Q: A single tryptophan sits among the many acidic side chains of this site, on a Comamonas protein involved in mRNA turnover and stability.

The target, possibly one domain of that protein, is: MKVSFFWIFSQDEKYPDCCTDIISEDGVDILACLLNDDGGQGYKNSIEWIDYGISKINKVIGNELKDFSWDRDSWGVNLRDDMAVIYSLLDDEYFVTMKINDFYDVLLRWRDFLNEDGENSVVVQK

The starting minibinder is: QSEEERRAEVLAELAEAFFEAGVAQRRFYSENGRKPTEEELRELTREAFRRIEELLEEVPPTPREVIGIAGQAQGSPLPVENALAIVRELRRQ

Predicted structure:
């Protein structure tokens, strides 16, 4: 699994973005869609939401919760057992599955990337 | 110009249009401290979606290409909702 984080600069603003190799059959990078989903509010306003998700996902991994659903505005994830299922909230035919520990690690790294508030690009390999 | 080259151009222009719609929404939030109303959102993104509709008529992408572009272009609710509406219309054909 390879995940890259980077900044896009447009009109004197910067926007976080990512790309992954966890791609559906037709080339949809659904994990990137979930990570990019800030509800149109900007990435800084989603950090609290991400922290909430991290806390709950950690409890699923630690068997303190049986399952958890963590939804953004357009994309969501179901976490249960050792799996994460990431899907569109508008058409659940569009989904991808990955190990929960891999999803958790990516989410932690995304959170750290957003907090760097710099011009860095990050490549995550597992 | 080959069909594959034109398709690649259409996909790139679609990605730009969806990205621009997302930027407009985020700029509104930054300037106003609130989400736009549904009417405001439609106005903010009207030109981007007009361009999207024109591109889809010219060289239609697959439904999955549209969803991937819209989702990767910032995960904004309105672009994804409109992308899914476009996908449903393409599936009727």
């Amino acid at each position: 699994m390879k995940v890259s984080f980077f900044w896009i600069f447009s009109q004197d603003e910067k926007y976080p973005d990512c790309c992954t190799d966890i791609i559906s059959e037709d080339g949809v990078d659904i994990l990137a869609c979930l990570l990019n989903d800030d509800g149109g509010q900007g990435y800084k306003n989603s950090i609290e939401w991400i922290d909430y998700g991290i806390s709950k996902i950690n409890k699923v991994i630690g068997n303190e919760l049986k399952d958890f659903s963590w939804d953004r505005d357009s994309w969501g994830v179901n976490l249960r057992d050792d799996m994460a299922v990431i899907y569109s909230l508008l058409d659940d035919e569009y989904f991808v599955t990955m190990k929960i520990n891999d999803f958790y690690d990516v989410l932690l790294r995304w959170r750290d990337f957003l907090n760097e508030d710099g011009e860095n690009s990050v490549v995550v390999q597992k | 110009q080959s069909e594959e080259e034109r398709r690649a151009e259409v996909l790139a222009e679609l990605a730009e249009a969806f990205f621009e719609a997302g930027v407009a929404q985020r700029r509104f939030y930054s300037e106003n401290g609130r989400k736009p109303t549904e009417e405001e959102l439609r106005e903010l993104t009207r030109e981007a979606f007009r361009r999207i509709e024109e591109l889809l008529e010219e060289v239609p992408p697959t439904p999955r290409e549209v969803i991937g572009i819209a989702g990767q272009a910032q995960g904004s609710p309105l672009p994804v909702e409109n992308a899914l509406a476009i996908v449903r219309e393409l599936r009727r054909q």

What kind of evidence is there?

A: Every structure and binding change here comes from a computational model, not from observation. All replacements are in the binder, and each variant is compared with the running best, initially the starting design.

Q: Is complex formation favoured or disfavoured by R26V, in helix 1?

A: Neither; predicted binding is about the same, so Arg26 stays. Arginine lies against the target's Tyr15, Gly40 and Gly42 and forms a salt bridge with Asp38. The shorter valine keeps only the glycines. New contacts elsewhere, such as binder Arg27 with target Gln11, may compensate.

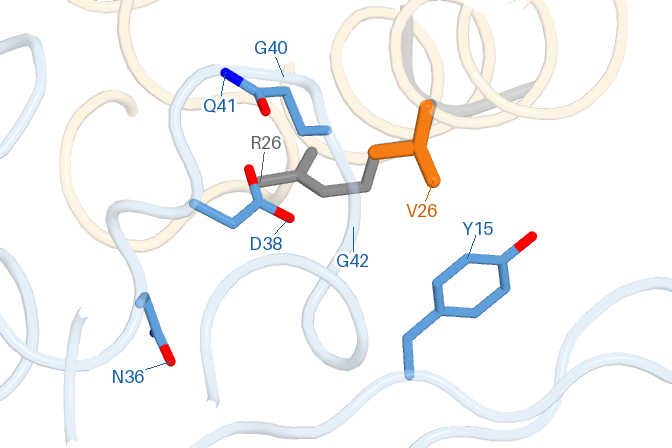
R26V near target Tyr15, Asp38, Gly40 and Gly42, with the old side chain gray, the new one orange and target residues blue. Here and below, any dashes link polar atoms that lie close in one sampled model; a bond that most other predictions lack is treated as absent in the text.

Q: Would R64E, in helix 3, tighten or loosen the grip on the target?

A: Loosen it, the model predicts. Arg64 pairs with the target's Asp26 and rests against Tyr94. Glutamate leaves no reliable docking arrangement, plausibly because it brings negative charge to an acidic patch.

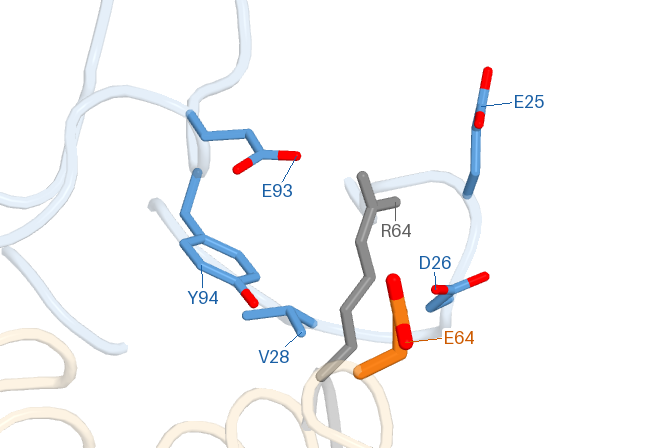
R64E overlaid on the earlier pose, near target Asp26, Glu93 and Tyr94.

Q: If a variant with F19Y, R64Q, E81D and L84S were built, would it beat the running best?

A: Probably not; it is expected to fall far short, and its placement is uncertain. The original Phe19 meets the target's Ile8, Ser10 and Tyr15, while binder Glu81 and Leu84 cover target Leu90. Shorter side chains could uncover that leucine, and glutamine cannot keep the Arg64 salt bridge, but no single cause is isolated.

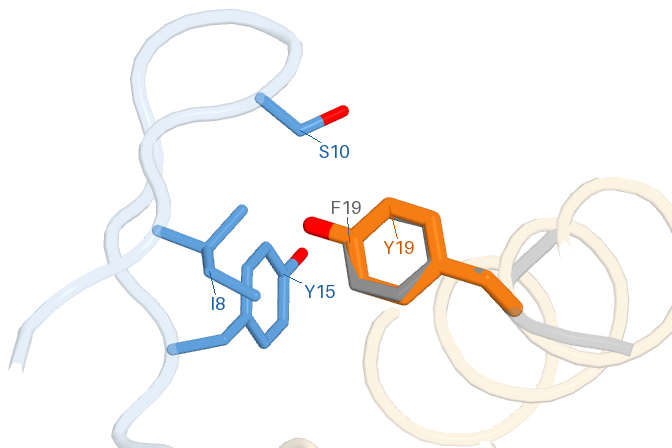
F19Y overlaid on the earlier pose, near target Ile8, Ser10 and Tyr15.

Q: Does binding survive R64W intact?

A: Yes, intact in the prediction, though no better, so arginine stays. Tryptophan still lies against the target's Asp26 and Tyr94, and a hydrogen bond to Asp26 takes over from the salt bridge. A large hydrogen-bond donor apparently serves here without positive charge.

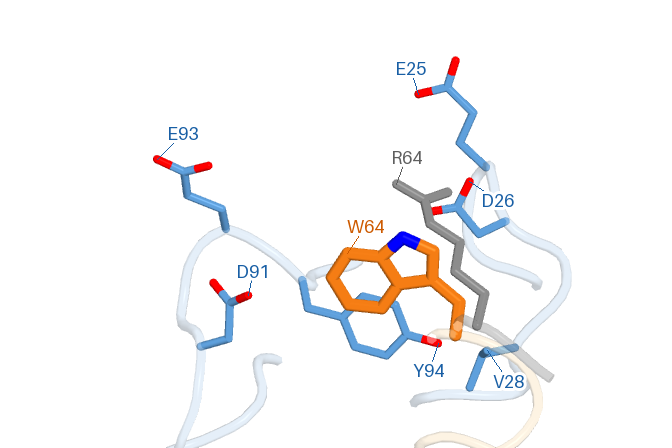
R64W near target Asp26 and Tyr94.

Q: Should F19V, Y29E, Q72K and E81H together be considered a gain-of-binding variant?

A: No, it is predicted to lose binding heavily, with no trustworthy pose. It removes the binder rings that meet the target's Tyr15 and Gln41, and alters the residues touching target Asp29 and Leu90. Lost aromatic packing may contribute, but the four effects cannot be separated.

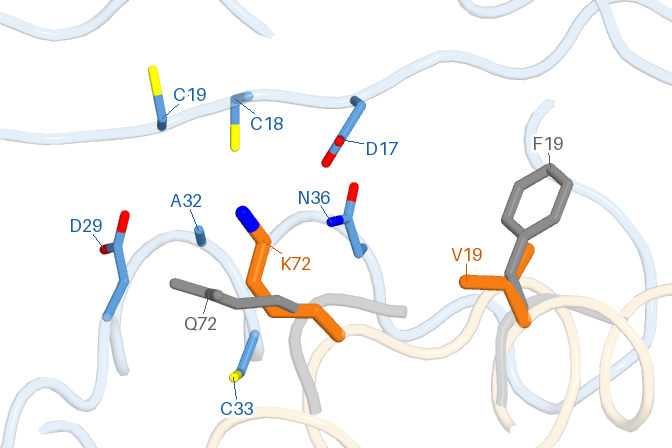
Q72K and F19V, with target residues including Asp29, Cys33 and Asn36.

Q: Is complex formation favoured or disfavoured by Y29R, V80F, E81P and V87F?

A: Strongly disfavoured in the model, which cannot place this binder with confidence. Binder Tyr29 normally rests on target Gln41, Val80 and Glu81 meet target Leu90, and Val87 only grazes target Tyr94. Proline could distort helix 4, and two phenylalanines could crowd it.

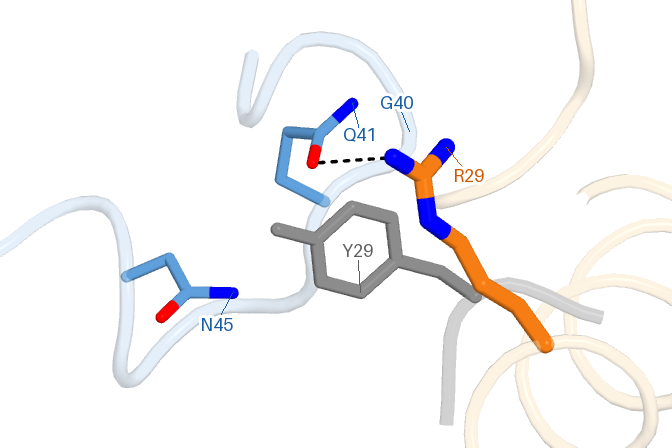
Y29R near target Gly40, Gln41 and Asn45.

Q: Would R26A, K35E, G75N and V87I tighten or loosen the grip?

A: Loosen it greatly, by prediction, leaving the docking unresolved. Binder Arg26 and Lys35 give up their salt bridges to target Asp38 and Asp73, and the new glutamate may repel Asp73. Binder Gly75 and Val87, both only lightly in contact, also grow, so the blame cannot be assigned.

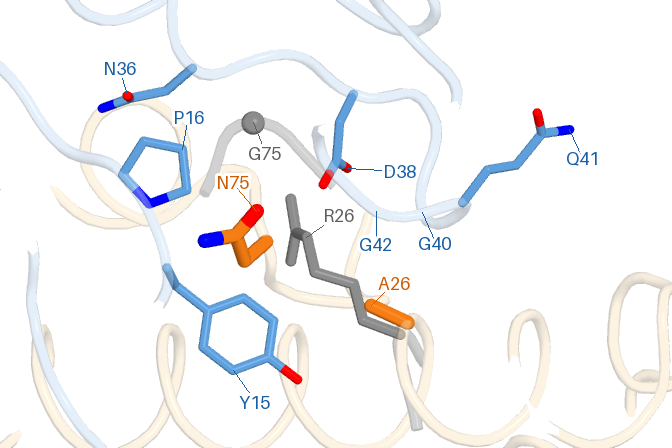
R26A and G75N near target Tyr15, Asn36 and Asp38.

Q: Would a variant with Q25E, Y29M, R64K and I67V beat the running best?

A: Probably not; predicted binding is far weaker, with no dependable pose. Binder Ile67 fits against the target's Trp75 and Tyr94, and valine offers those rings one carbon less. Lysine keeps the charge of binder Arg64 with less reach, Tyr29 loses its ring, and Gln25 turns acidic beside target Gly40. Mild changes may add up.

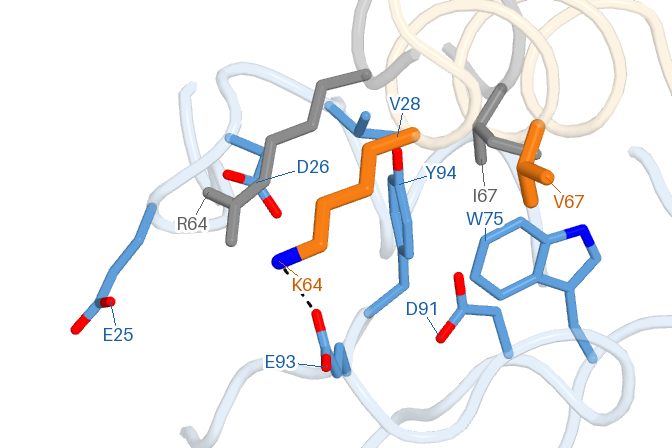
R64K and I67V near target Asp26, Trp75 and Tyr94.

Q: Does binding survive K35I, R64F, I67V and R91A intact?

A: No, it weakens sharply in the model, and no convincing complex emerges. The binder loses three positive side chains that paired with target Asp73, Asp26, Asp91 and Glu93, while Ile67 shrinks again. Which losses matter is unclear from this combination.

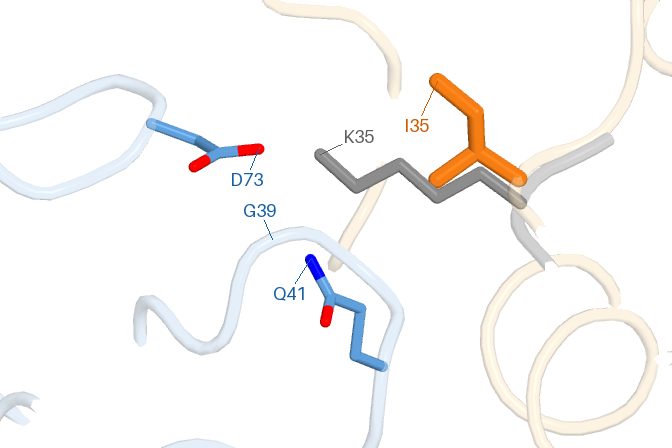
K35I overlaid on the earlier pose, near target Gly39, Gln41 and Asp73.

Q: Should R64D be considered a gain-of-binding variant?

A: No, it is predicted to lose binding, and its position on the target is uncertain. Like glutamate, aspartate replaces the partner of target Asp26 with a like charge. Since neutral tryptophan is tolerated, repulsion is a likelier explanation than the missing salt bridge alone.

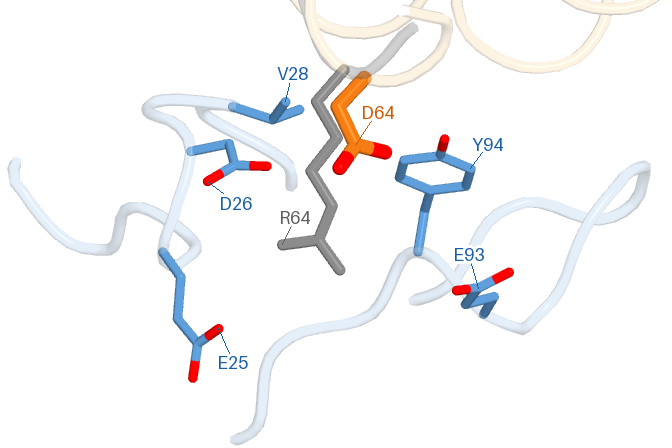
R64D overlaid on the earlier pose, near target Asp26, Glu93 and Tyr94.

Q: Is complex formation favoured or disfavoured by F19Q, in helix 1?

A: Disfavoured, as computed. Phenylalanine lies across the target's Ile8, Ser10 and Tyr15, whereas glutamine makes no lasting contact. A flat ring probably suits this surface better than a flexible polar chain.

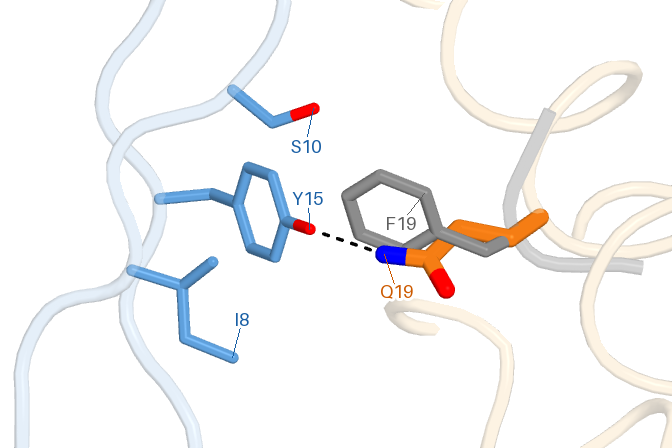
F19Q near target Ile8, Ser10 and Tyr15.

Q: Would G75H, in a binder loop, tighten or loosen the grip?

A: Loosen it, according to the prediction. Glycine just brushes the target's Cys33, Asn36, Asp37 and Ser74. Histidine reaches target Tyr15, but binder Arg26 stops packing on target Asp38, among other shifts. The added bulk may unsettle the surrounding fit.

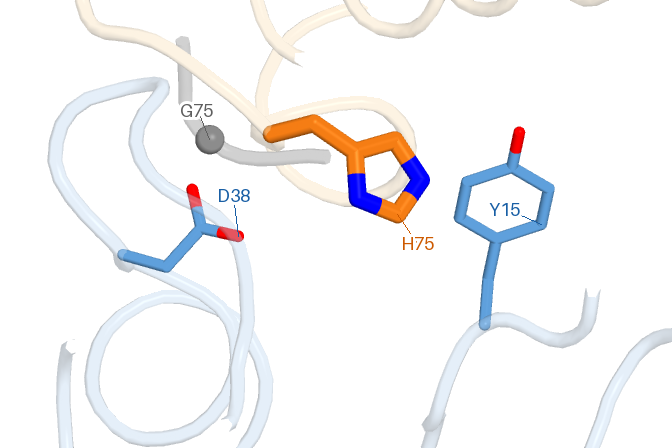
G75H near target Tyr15 and Asp38, with the old binder overlaid on the new pose.

Q: Would G68D, in helix 3, beat the running best?

A: Probably not; it is expected to fall short. Glycine sits lightly against the target's Val28 and Cys33. Aspartate gains a hydrogen bond to the backbone of target Asp29, while binder Arg26 again loses packing on target Asp38. Fitting a negative charge into this close, acidic spot may cost more than the bond returns.

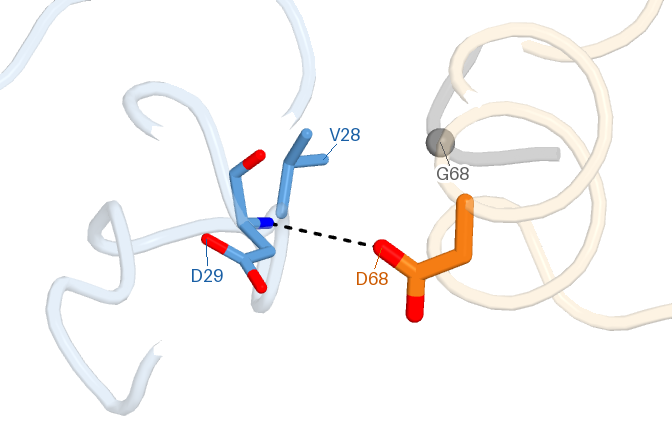
G68D near target Val28 and Asp29.

Q: Does binding survive R91Q, in helix 4, intact?

A: Yes, and predicted binding improves greatly, making this the running best. Arginine forms salt bridges with the target's Asp91 and Glu93 and a hydrogen bond with Tyr94. Glutamine holds no persistent contact, and the only addition is binder Gln25 settling on target Gly40. The contacts do not explain the gain.

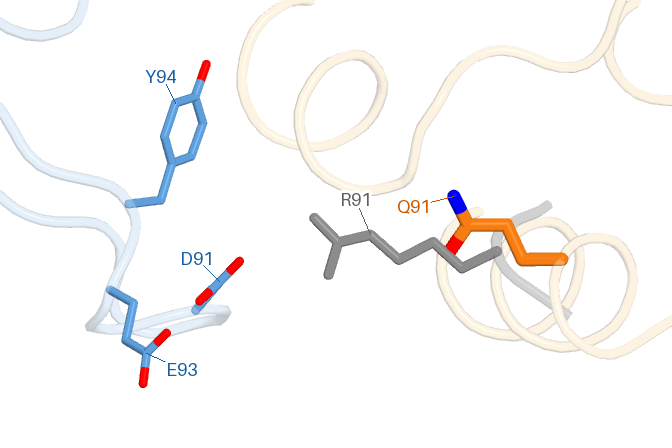
R91Q near target Asp91, Glu93 and Tyr94.

Q: Should F19H, V23R, E65Q and P77A together be considered a gain-of-binding variant?

A: Yes, it gains predicted binding, and all four join R91Q in the running best. Like phenylalanine, binder His19 lays a ring on target Tyr15, and it adds a hydrogen bond to target Glu13. Binder position 23 trades valine's contact with Tyr15 for arginine's salt bridges to target Asp12 and Glu13 and a hydrogen bond to Gln11. Binder Arg26 also switches from target Asp38 to Glu13.

Binder position 65 stays out of steady contact, and position 77 only skims the target. The network around Glu13 is a plausible cause, but no replacement earns the credit alone.

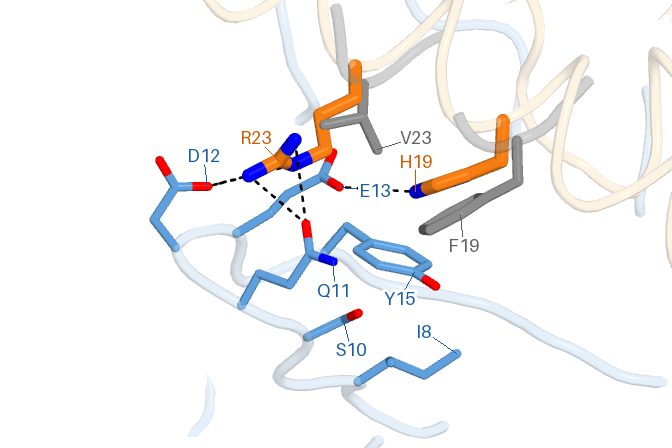
V23R and F19H near target Gln11, Asp12, Glu13 and Tyr15.

Q: Is complex formation favoured or disfavoured by Y29F, R64E, I67L and Q74A?

A: Heavily disfavoured in the prediction, with no reliable pose. In the running best, Tyr29 hydrogen-bonds to target Gln41, Arg64 pairs with target Asp91, and Gln74 bonds to the backbone of target Pro16. None of their replacements can supply those bonds, and leucine reshapes the contact with target Trp75, Leu90 and Tyr94. R64E is unfavourable alone in the starting design, but the others may contribute.

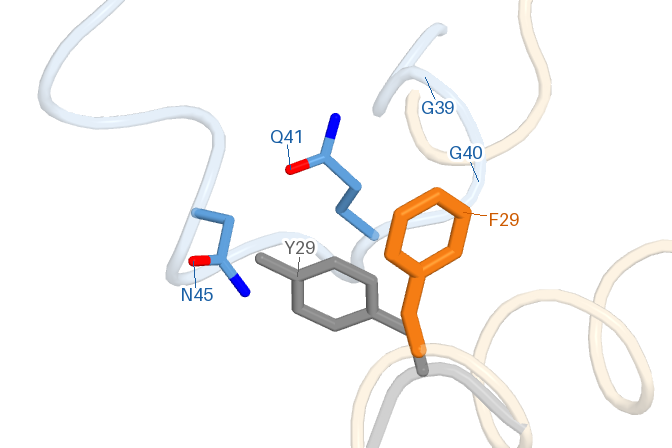
Y29F overlaid on the earlier pose, near target Gly40, Gln41 and Asn45.

Q: Would V80T, in helix 4, tighten or loosen the grip?

A: Loosen it, the model says. Valine nestles against the target's Leu90, while the similarly sized threonine keeps no stable contact. Binder Arg26 regains its salt bridge to target Asp38, but Tyr29 loses its hydrogen bond to target Gln41. Exchanging a methyl for a hydroxyl probably spoils a nonpolar contact.

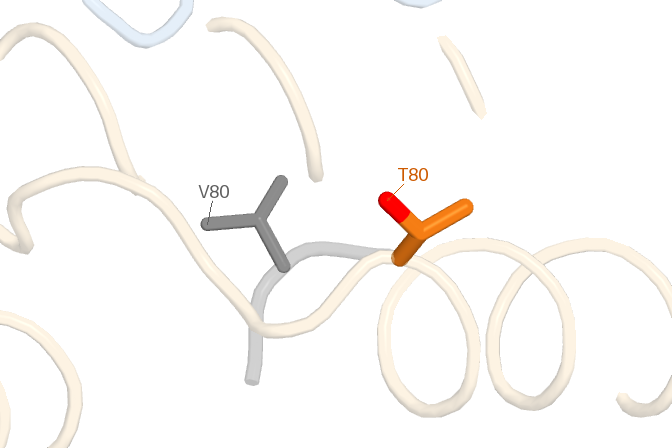
V80T, with the old binder overlaid on the new pose and no target residue close enough to draw.

Q: Which design comes out best overall?

A: The one carrying F19H, V23R, E65Q, P77A and R91Q. It has a confidently modelled interface and far better predicted binding than the start.

Its sequence is: QSEEERRAEVLAELAEAFHEAGRAQRRFYSENGRKPTEEELRELTREAFRRIEELLEEVPPTPRQVIGIAGQAQGSALPVENALAIVRELQRQ

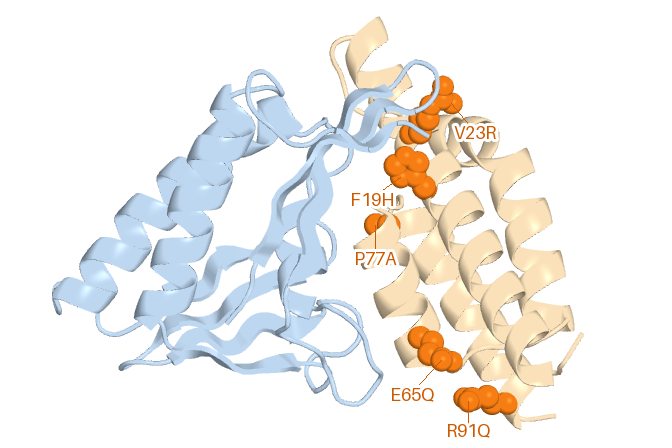
The whole final complex, with the target pale blue, the binder pale orange and side chains that differ from the start as orange spheres.

Q: What does this target want from a binder?

A: The predictions favour a ring at binder position 19 against target Tyr15, and a nonpolar side chain at 80 against target Leu90. At 64 they favour a large hydrogen-bond donor, arginine or tryptophan, beside target Asp26 and Tyr94. They prefer glycine to the larger residues tried at 68 and 75, and glutamine to arginine at 91.

With less direct support, the best model uses binder His19, Arg23 and Arg26 around target Glu13, and binder Ile67 and Leu84 as hydrophobic cover for the patch of target Trp75, Leu90 and Tyr94. Binder Tyr29, Lys35, Gln72 and Gln74 add polar links.

The predictions argue against acids at binder positions 64 and 68, glutamine at 19 and threonine at 80. They also warn against judging by contacts alone: a new hydrogen bond can accompany weaker modelled binding, and lost salt bridges can accompany a large gain.